Target, a bacterial cyclodeaminase/cyclohydrolase domain-containing protein: MNYKDIFDLILDENDFTVGGGSSSAIAGAMACGLIGMVANLSKGKEYGKTDEEYDTIIAKLNEYKAKFLQSCVEDNKAYLMIRDAYKLPKDTDEQKELRKAAIQNAGIEAAKVPLFNAQLNAKVNKIGTDLLDKSNPNCITDLQTGVDLSKVGIDAGIANVHANIPLIKDEKIVNDFKAQLAQI

Starting design, a 92-residue minibinder: SSELEDERQTSVRRLNRDLEVVEELLAPVEADPGSVEKRILFKVEFLVALVKFLAFERRVRDDPNPSAEILRGHDQLLGRIQRIADRFAAVQ

A model of the two together, with the target as the first chain:
């Protein structure tokens, strides 16, 4: 099997369905998978948690993975919303005002997606970090990889919120985004 | 070594479950190849499964004497991954 051919197929640069603004969610989904795998491989042993505690962690990470997958869909929708707003006519003063409002509305919706991704990655990062000394030591590199991916997901999410903020003219809304980012 | 064998058997079983989910997401893509949403869901789920498989493959490779059963499970997982990739390529 040539793994390059499989990755080329999935990460095709001419098909943007898994790249661009979704990187925070993709990193988070991979983190959920790796950390959940480590939790599962820790069951039936004495690594510091009960099987029920590991099962609770696995269920939560599966829930978060499903949310990251849906977030990739929402990011694509928000990208299209921005693109469509910029295509609106700007020949008259009325058209310019409608276009401005559409661009701001699209920017608000587009900023919500990476904010959600950063917040969810922070929850994944905490779960993974708490497992570092309470999980199967044969999986420590996989666990650390999951923790590192969730950190990448936090940072990418924060960066993508900041990338959308210039589209938003309402300073109260901008300040609300910044206040939420400060809580991560 | 019994503990390591149990881990690897668990990994094979879990990865097969993960690939079942990937196959379940591929079927809607085959039925509607133009759907951006269905393609996103399939691709991200497949990426997650691939990352987990590569982690498993590294653990098997680090074992100087892996059991024949684990090697067979690895080869079967790899064959399943290839068939998923071939099915997706066919509808690109």
């Amino acid at each position: 099997m040539n793994y390059k051919d499989i990755f080329d197929l999935i990460l095709d640069e001419n098909d943007f369905t898994v790249g661009g603004g979704s990187s925070s969610a993709i990193a988070g989904a991979m983190a959920c998978g790796l950390i959940g795998m480590v939790a599962n491989l820790s069951k039936g042993k004495e690594y510091g948690k009960t099987d029920e505690e590991y099962d609770t962690i696995i269920a939560k990470l599966n829930e978060y993975k499903a949310k990251f997958l849906q977030s990739c869909v929402e990011d694509n929708k928000a990208y299209l919303m921005i693109r469509d707003a910029y295509k609106l006519p700007k020949d008259t003063d009325e058209q310019k005002e409608l276009r401005k409002a559409a661009i701001q509305n699209a920017g608000i919706e587009a900023a919500k997606v990476p904010l959600f991704n950063a917040q969810l990655n922070a929850k994944v990062n905490k779960i993974g970090t708490d497992l570092l000394d309470k999980s199967n030591p044969n999986c420590i590199t996989d666990l650390q990889t999951g923790v590192d991916l969730s950190k990448v997901g936090i940072d990418a999410g924060i960066a993508n919120v900041h990338a959308n903020i210039p589209l938003i003219k309402d300073e109260k809304i901008v300040n609300d985004f910044k206040a939420q980012l400060a809580q991560i | 070594s019994s503990e390591l064998e149990d881990e690897r058997q668990t990994s094979v079983r879990r990865l097969n479950r993960d690939l079942e989910v990937v196959e379940e997401l591929l079927a809607p893509v085959e039925a509607d190849p133009g759907s951006v949403e269905k393609r996103i869901l399939f691709k991200v789920e497949f990426l997650v499964a691939l990352v987990k498989f590569l982690a498993f493959e590294r653990r098997v490779r680090d074992d100087p004497n892996p059991s024949a059963e684990i090697l067979r499970g690895h080869d079967q997982l790899l064959g399943r991954i290839q068939r998923i990739a071939d099915r997706f390529a066919a509808v690109q």

The site is a mostly helical surface with a nonpolar centre that includes target I6, F7, I10, M30, L34, L69 and V73. Around it lie polar and charged target residues, among them D15, T17, K45, K65, N136 and D142. Binder helix 2 runs across the centre and supplies most of the interface. Helix 1 meets the target near L41, K45 and N136, while helix 3 lies against its N-terminal segment, from M1 to L9. All structures and outcomes here are computed, and none has been confirmed by experiment.

In trial 1, the interface after V51Y is predicted to be less stable than that of the starting design. Binder V51, in helix 2, rests against target M30 and L34. The tyrosine cannot be placed reliably, so its contacts are unknown. A plausible reading is that this nonpolar patch fits a compact side chain better than a large ring bearing a hydroxyl. The starting design remains the current lead.

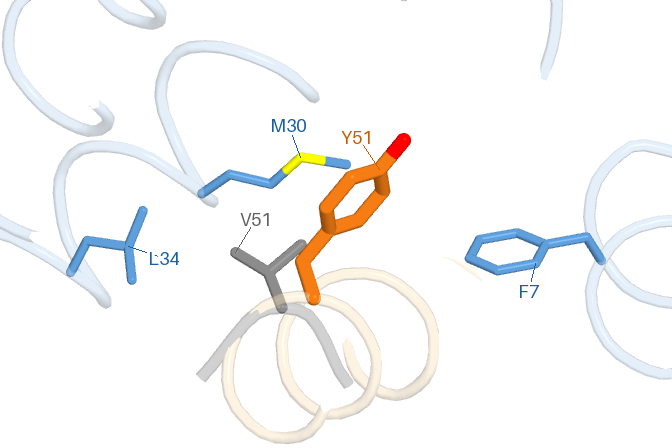
Binder V51Y beside target F7, M30 and L34, with the old side chain in gray, the new one in orange and target residues in blue. Only one of the repeated predictions is pictured each time, with dashes for its possible hydrogen bonds; only those that persist from model to model count as bonds in the text.

Trial 2 makes R39K, for which the predicted binding outlook is positive. Both arginine and lysine at this helix 2 position form a salt bridge with target D15. Elsewhere, binder V48 gains contact with target K65, while binder R58 loses its hydrogen bond to target T141 and binder Q92 leaves target L9. The smaller charged group of lysine may fit more easily beside the aspartate, though the contacts do not clearly explain the gain. R39K is carried forward.

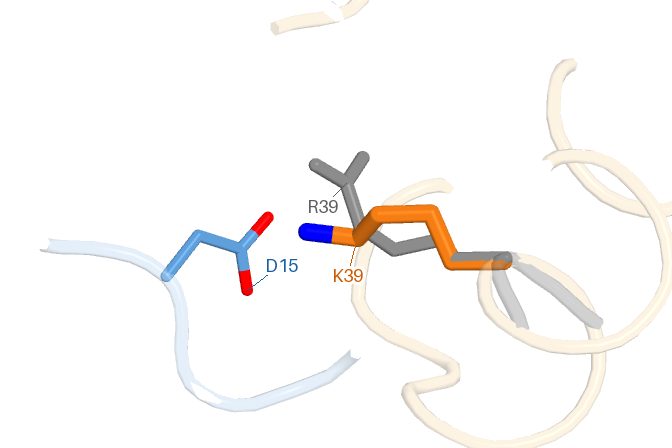
Binder R39K with target D15.

In trial 3, the L47M mutation is predicted to compromise affinity. Binder L47, midway along helix 2, sits against target F7, I10 and L11. Methionine gives up F7, keeps I10 and L11, and extends to target V18, I26 and M30; a salt bridge between binder E37 and target K77 also disappears. Wider reach does not ensure a better fit, and the flexible methionine may fill this space less snugly than branched leucine. L47 is retained.

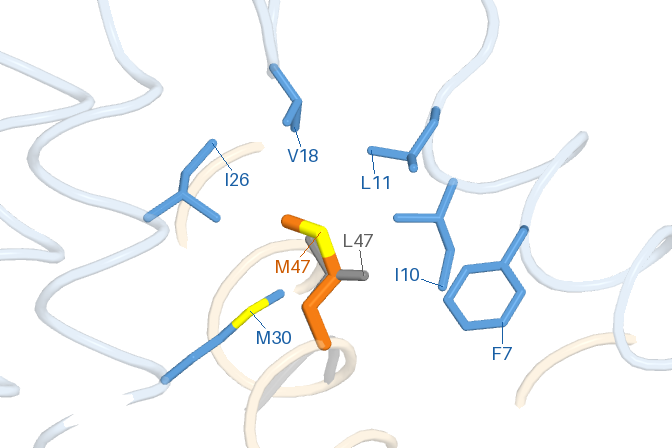
Binder L47M among target F7, I10, L11, V18, I26 and M30.

In trial 4, the binder acquires A85E, and its complex is expected to form far less readily. Binder A85, in helix 3, touches target I6. Glutamate preserves that contact but brings a negative charge close to target D5, so repulsion is a likely cause. Binder E37, E45 and L47 also lose contact with target K77, L69 and L11, respectively, and a new salt bridge from binder E3 to target K45 does not compensate. The mutation is dropped.

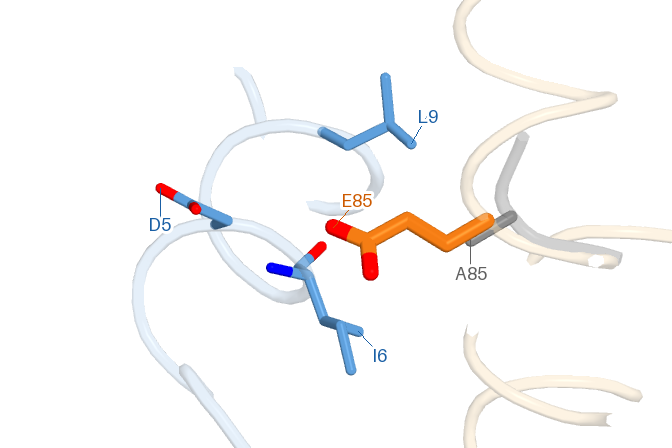
Binder A85E near target D5, I6 and L9.

In trial 5, I40L moves modelled binding sharply downward relative to the current lead. Binder I40, early in helix 2, nestles among target T17, C72, V73 and N76. Leucine exchanges N76 for target V18, and binder E37, L47 and V48 lose contacts along the same helix. Because the two side chains have the same size and similar hydrophobicity, the result suggests that shape matters here, down to where the chain branches. Isoleucine stays.

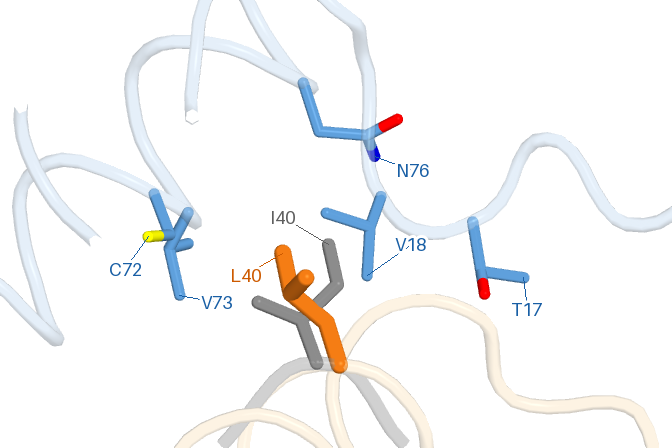
Binder I40L with target T17, V18, C72, V73 and N76.

Trial 6 places I40N at the same position, and the predicted interface is far less stable. Whereas isoleucine lies against target T17, C72, V73 and N76, asparagine has no well-defined placement. Its polar amide is probably a poor substitute for a hydrocarbon beside the target's cysteine and valine, since burying an amide is costly without hydrogen-bond partners. The current lead is unchanged.

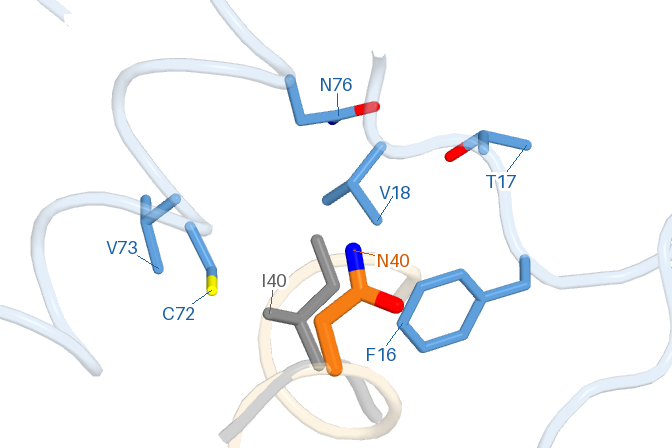
Binder I40N with target F16, T17, V18, C72, V73 and N76.

Trial 7 introduces A89I, and the computed binding outlook is negative. Both side chains contact target L9 from near the end of helix 3. With isoleucine, binder L47 shifts from target I10 and L11 to M30, and binder A85 leaves target I6, although binder L50 and E57 gain packing against target I6 and Y3, respectively. The added bulk may alter how the neighbouring helices sit on the target. Alanine is kept.

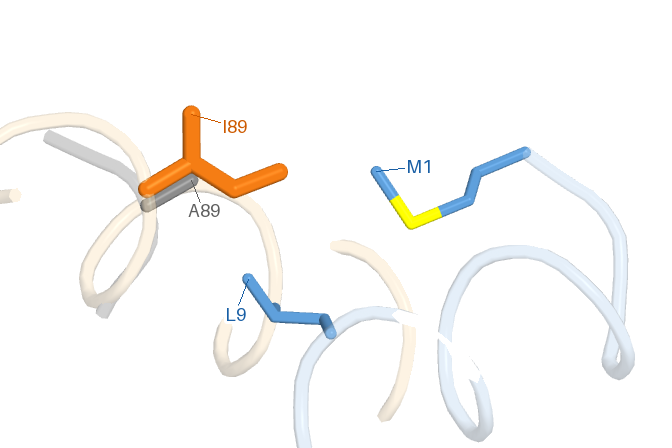
Binder A89I near target M1 and L9.

In trial 8, the E7A mutation lowers predicted affinity. Binder E7, in helix 1, forms a hydrogen bond with N136 in a target loop. Alanine cannot make this bond and only grazes target L41. Contacts of binder L47 with target L11 and of binder V48 with target K65 also lapse. The position appears to benefit from a side chain that can engage the target's polar groups, and the mutation is set aside.

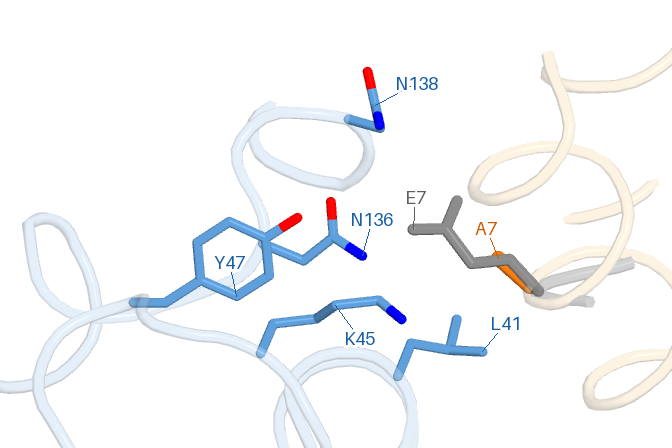
Binder E7A with target L41, K45, Y47, N136 and N138.

In trial 9, a binder carrying I40T is expected to form its complex far less readily. Threonine keeps the contacts of isoleucine with target T17 and C72 and adds a hydrogen bond to the T17 backbone, but no longer reaches target V73 or N76. It branches as isoleucine does, yet is shorter and more polar. Taken with the leucine and asparagine variants, this suggests that position 40 needs the shape, length and nonpolar character of isoleucine together. I40 is retained.

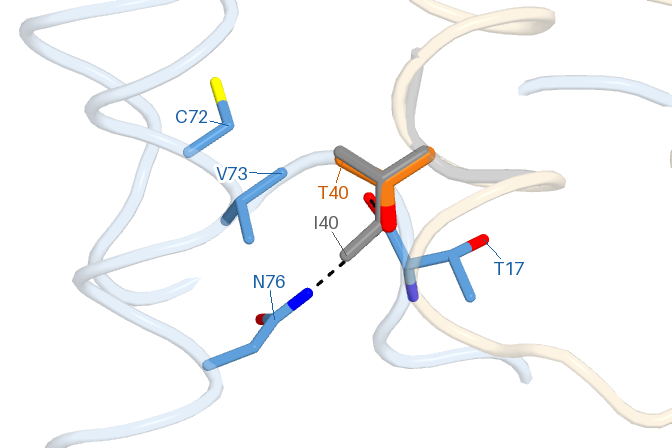
Binder I40T with target T17, C72, V73 and N76.

In trial 10, L78D moves modelled binding neither clearly up nor down. Binder L78, in helix 3, touches target M1, as does the aspartate. Tolerance of so different a side chain suggests that this contact with the target's terminus contributes little. The salt bridge from binder E37 to target K77 is lost here too, so its loss alone is unlikely to explain the earlier declines. The current lead keeps leucine.

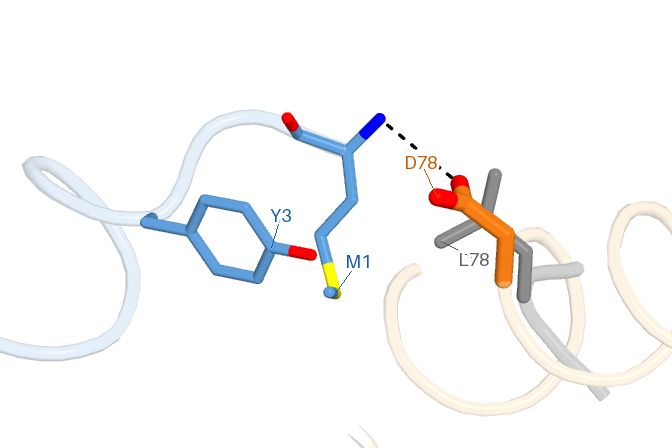
Binder L78D near target M1 and Y3.

In trial 11, the interface after E7D is predicted to be far more stable. Aspartate preserves the hydrogen bond that binder E7 makes to target N136, adds a salt bridge with target K45 and rests against target L41. The gain comes despite lost packing of binder L47 with target L11 and binder K52 with target M37. Together with E7A, this suggests that the carboxylate is useful and that a side chain one methylene shorter positions it better between its partners. E7D joins R39K in the current lead.

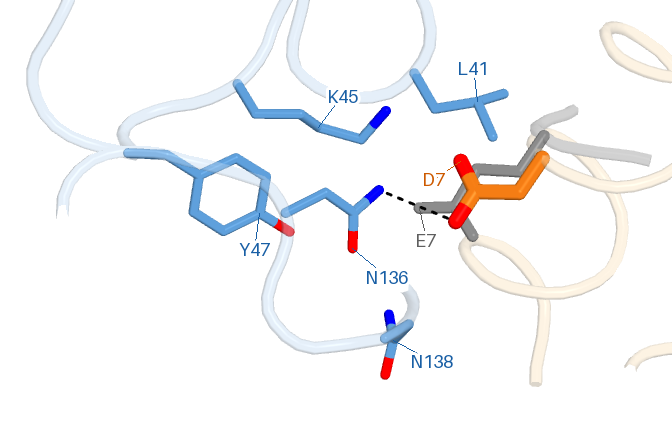
Binder E7D with target L41, K45, Y47, N136 and N138.

Trial 12 makes R14I, with a favorable outlook for predicted binding. Arginine and isoleucine both contact target N40 from helix 1. Binder K52 regains its contact with target M37, while binder D7 loses its packing against target L41. A compact nonpolar side chain may suit this spot better than a long charged one that forms no salt bridge with the target, although the local contacts do not establish a cause. R14I is carried forward.

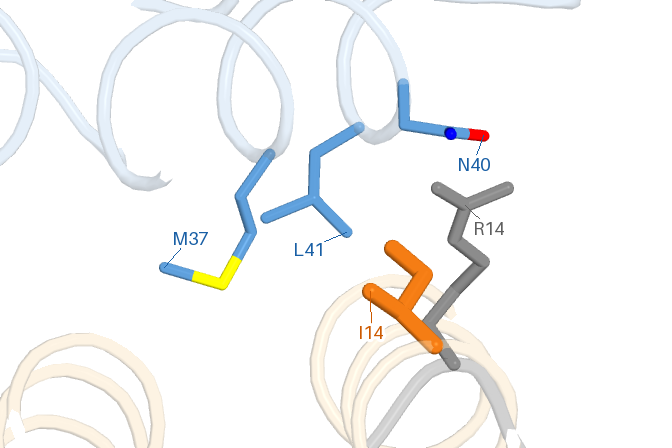
Binder R14I beside target M37, N40 and L41.

In trial 13, the V36I mutation leaves predicted affinity about the same. Binder V36, near the start of helix 2, lies against target T17, whereas isoleucine only brushes target N76. The extra carbon seems to find little useful packing at this edge of the interface. Valine is kept.

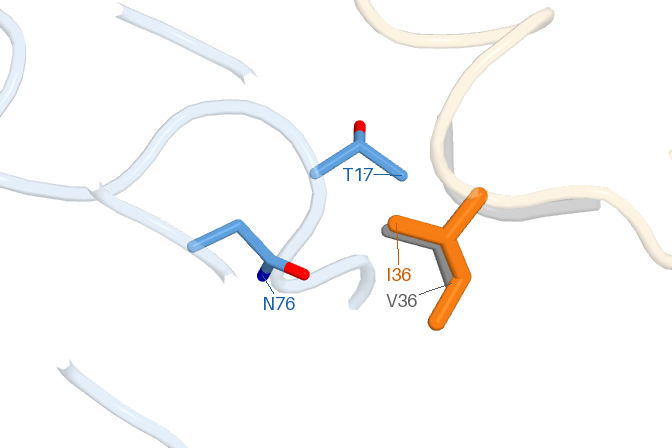
Binder V36I with target T17 and N76.

In trial 14, the binder takes E3R, and the complex is expected to form about as readily as before. Binder E3, early in helix 1, contacts target K45 and forms a hydrogen bond with target Y47. Arginine does both and also leans on Y47, while binder R58 loses a hydrogen bond to target T141. The tolerated reversal suggests that charge matters little here, despite the nearby target lysine. The mutation is not adopted.

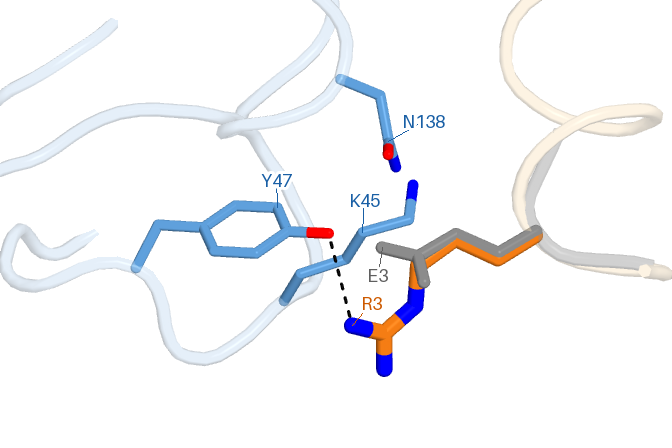
Binder E3R near target K45, Y47 and N138.

In trial 15, A89G leaves modelled binding roughly level with the current lead. Removing the methyl group of binder A89 reduces its contact with target L9 to a light touch. Read alongside A89I, this suggests that avoiding bulk at position 89 matters more than preserving that contact. Alanine remains.

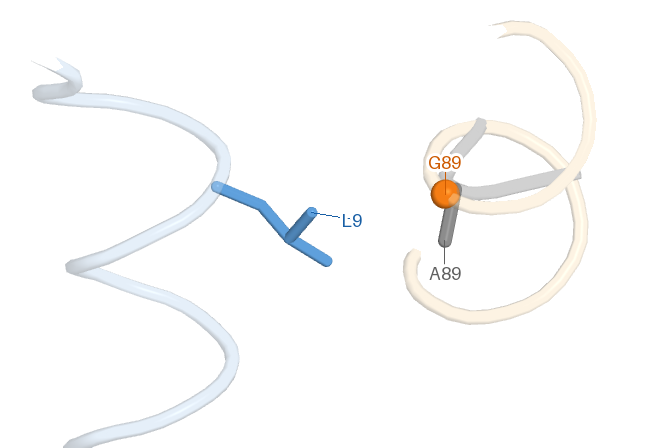
Binder A89G with target L9.

In trial 16, the interface after N65S is predicted to be about as stable as before. Binder position 65 lies in the loop between helices 2 and 3, where neither asparagine nor serine makes persistent contact with the target, consistent with the neutral result. The current lead is unchanged.

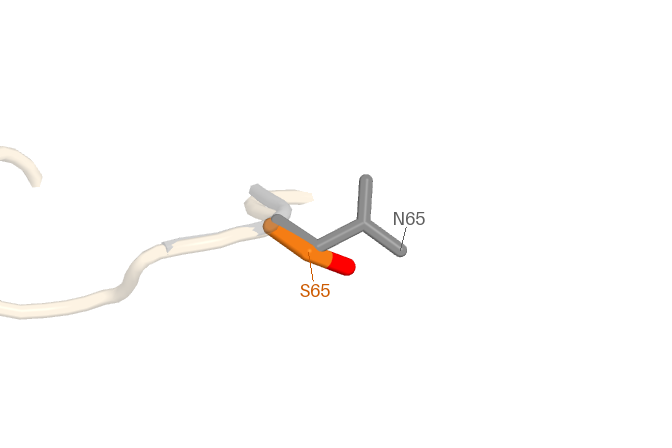
Binder N65S, with no target residue close enough to be drawn.

The best design of the series combines E7D, R14I and R39K. Its predicted binding is far better than that of the starting design, and its interface is modelled with confidence.

Final design: SSELEDDRQTSVRILNRDLEVVEELLAPVEADPGSVEKKILFKVEFLVALVKFLAFERRVRDDPNPSAEILRGHDQLLGRIQRIADRFAAVQ

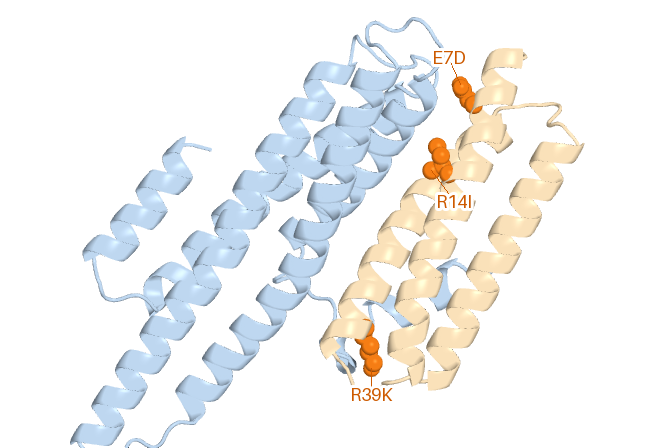
The whole final complex, with the target in pale blue, the binder in pale orange and the side chains that differ from the start as orange spheres.

Against this target, the predictions favor a closely fitted nonpolar face on binder helix 2, with isoleucine at 40, leucine at 47 and a compact residue such as valine at 51. Binder L41, V44, F46, V48 and L54 extend that face, and K43, E45, R58 and R59 add salt bridges around it, although these positions are untested. Among the flanking positions, the preferred residues are lysine at 39 facing target D15, isoleucine at 14 beside target N40 and, above all, aspartate at 7 between target K45 and N136.

Binder positions 3, 36, 65 and 78 tolerate the substitutions tried without clear benefit, and position 89 accepts alanine or glycine. The predictions disfavor a bulky ring at 51, methionine at 47, added bulk at 89 and removal of the carboxylate at 7. They weigh most heavily against a negative charge at 85, next to target D5, and against a polar or differently branched side chain at 40.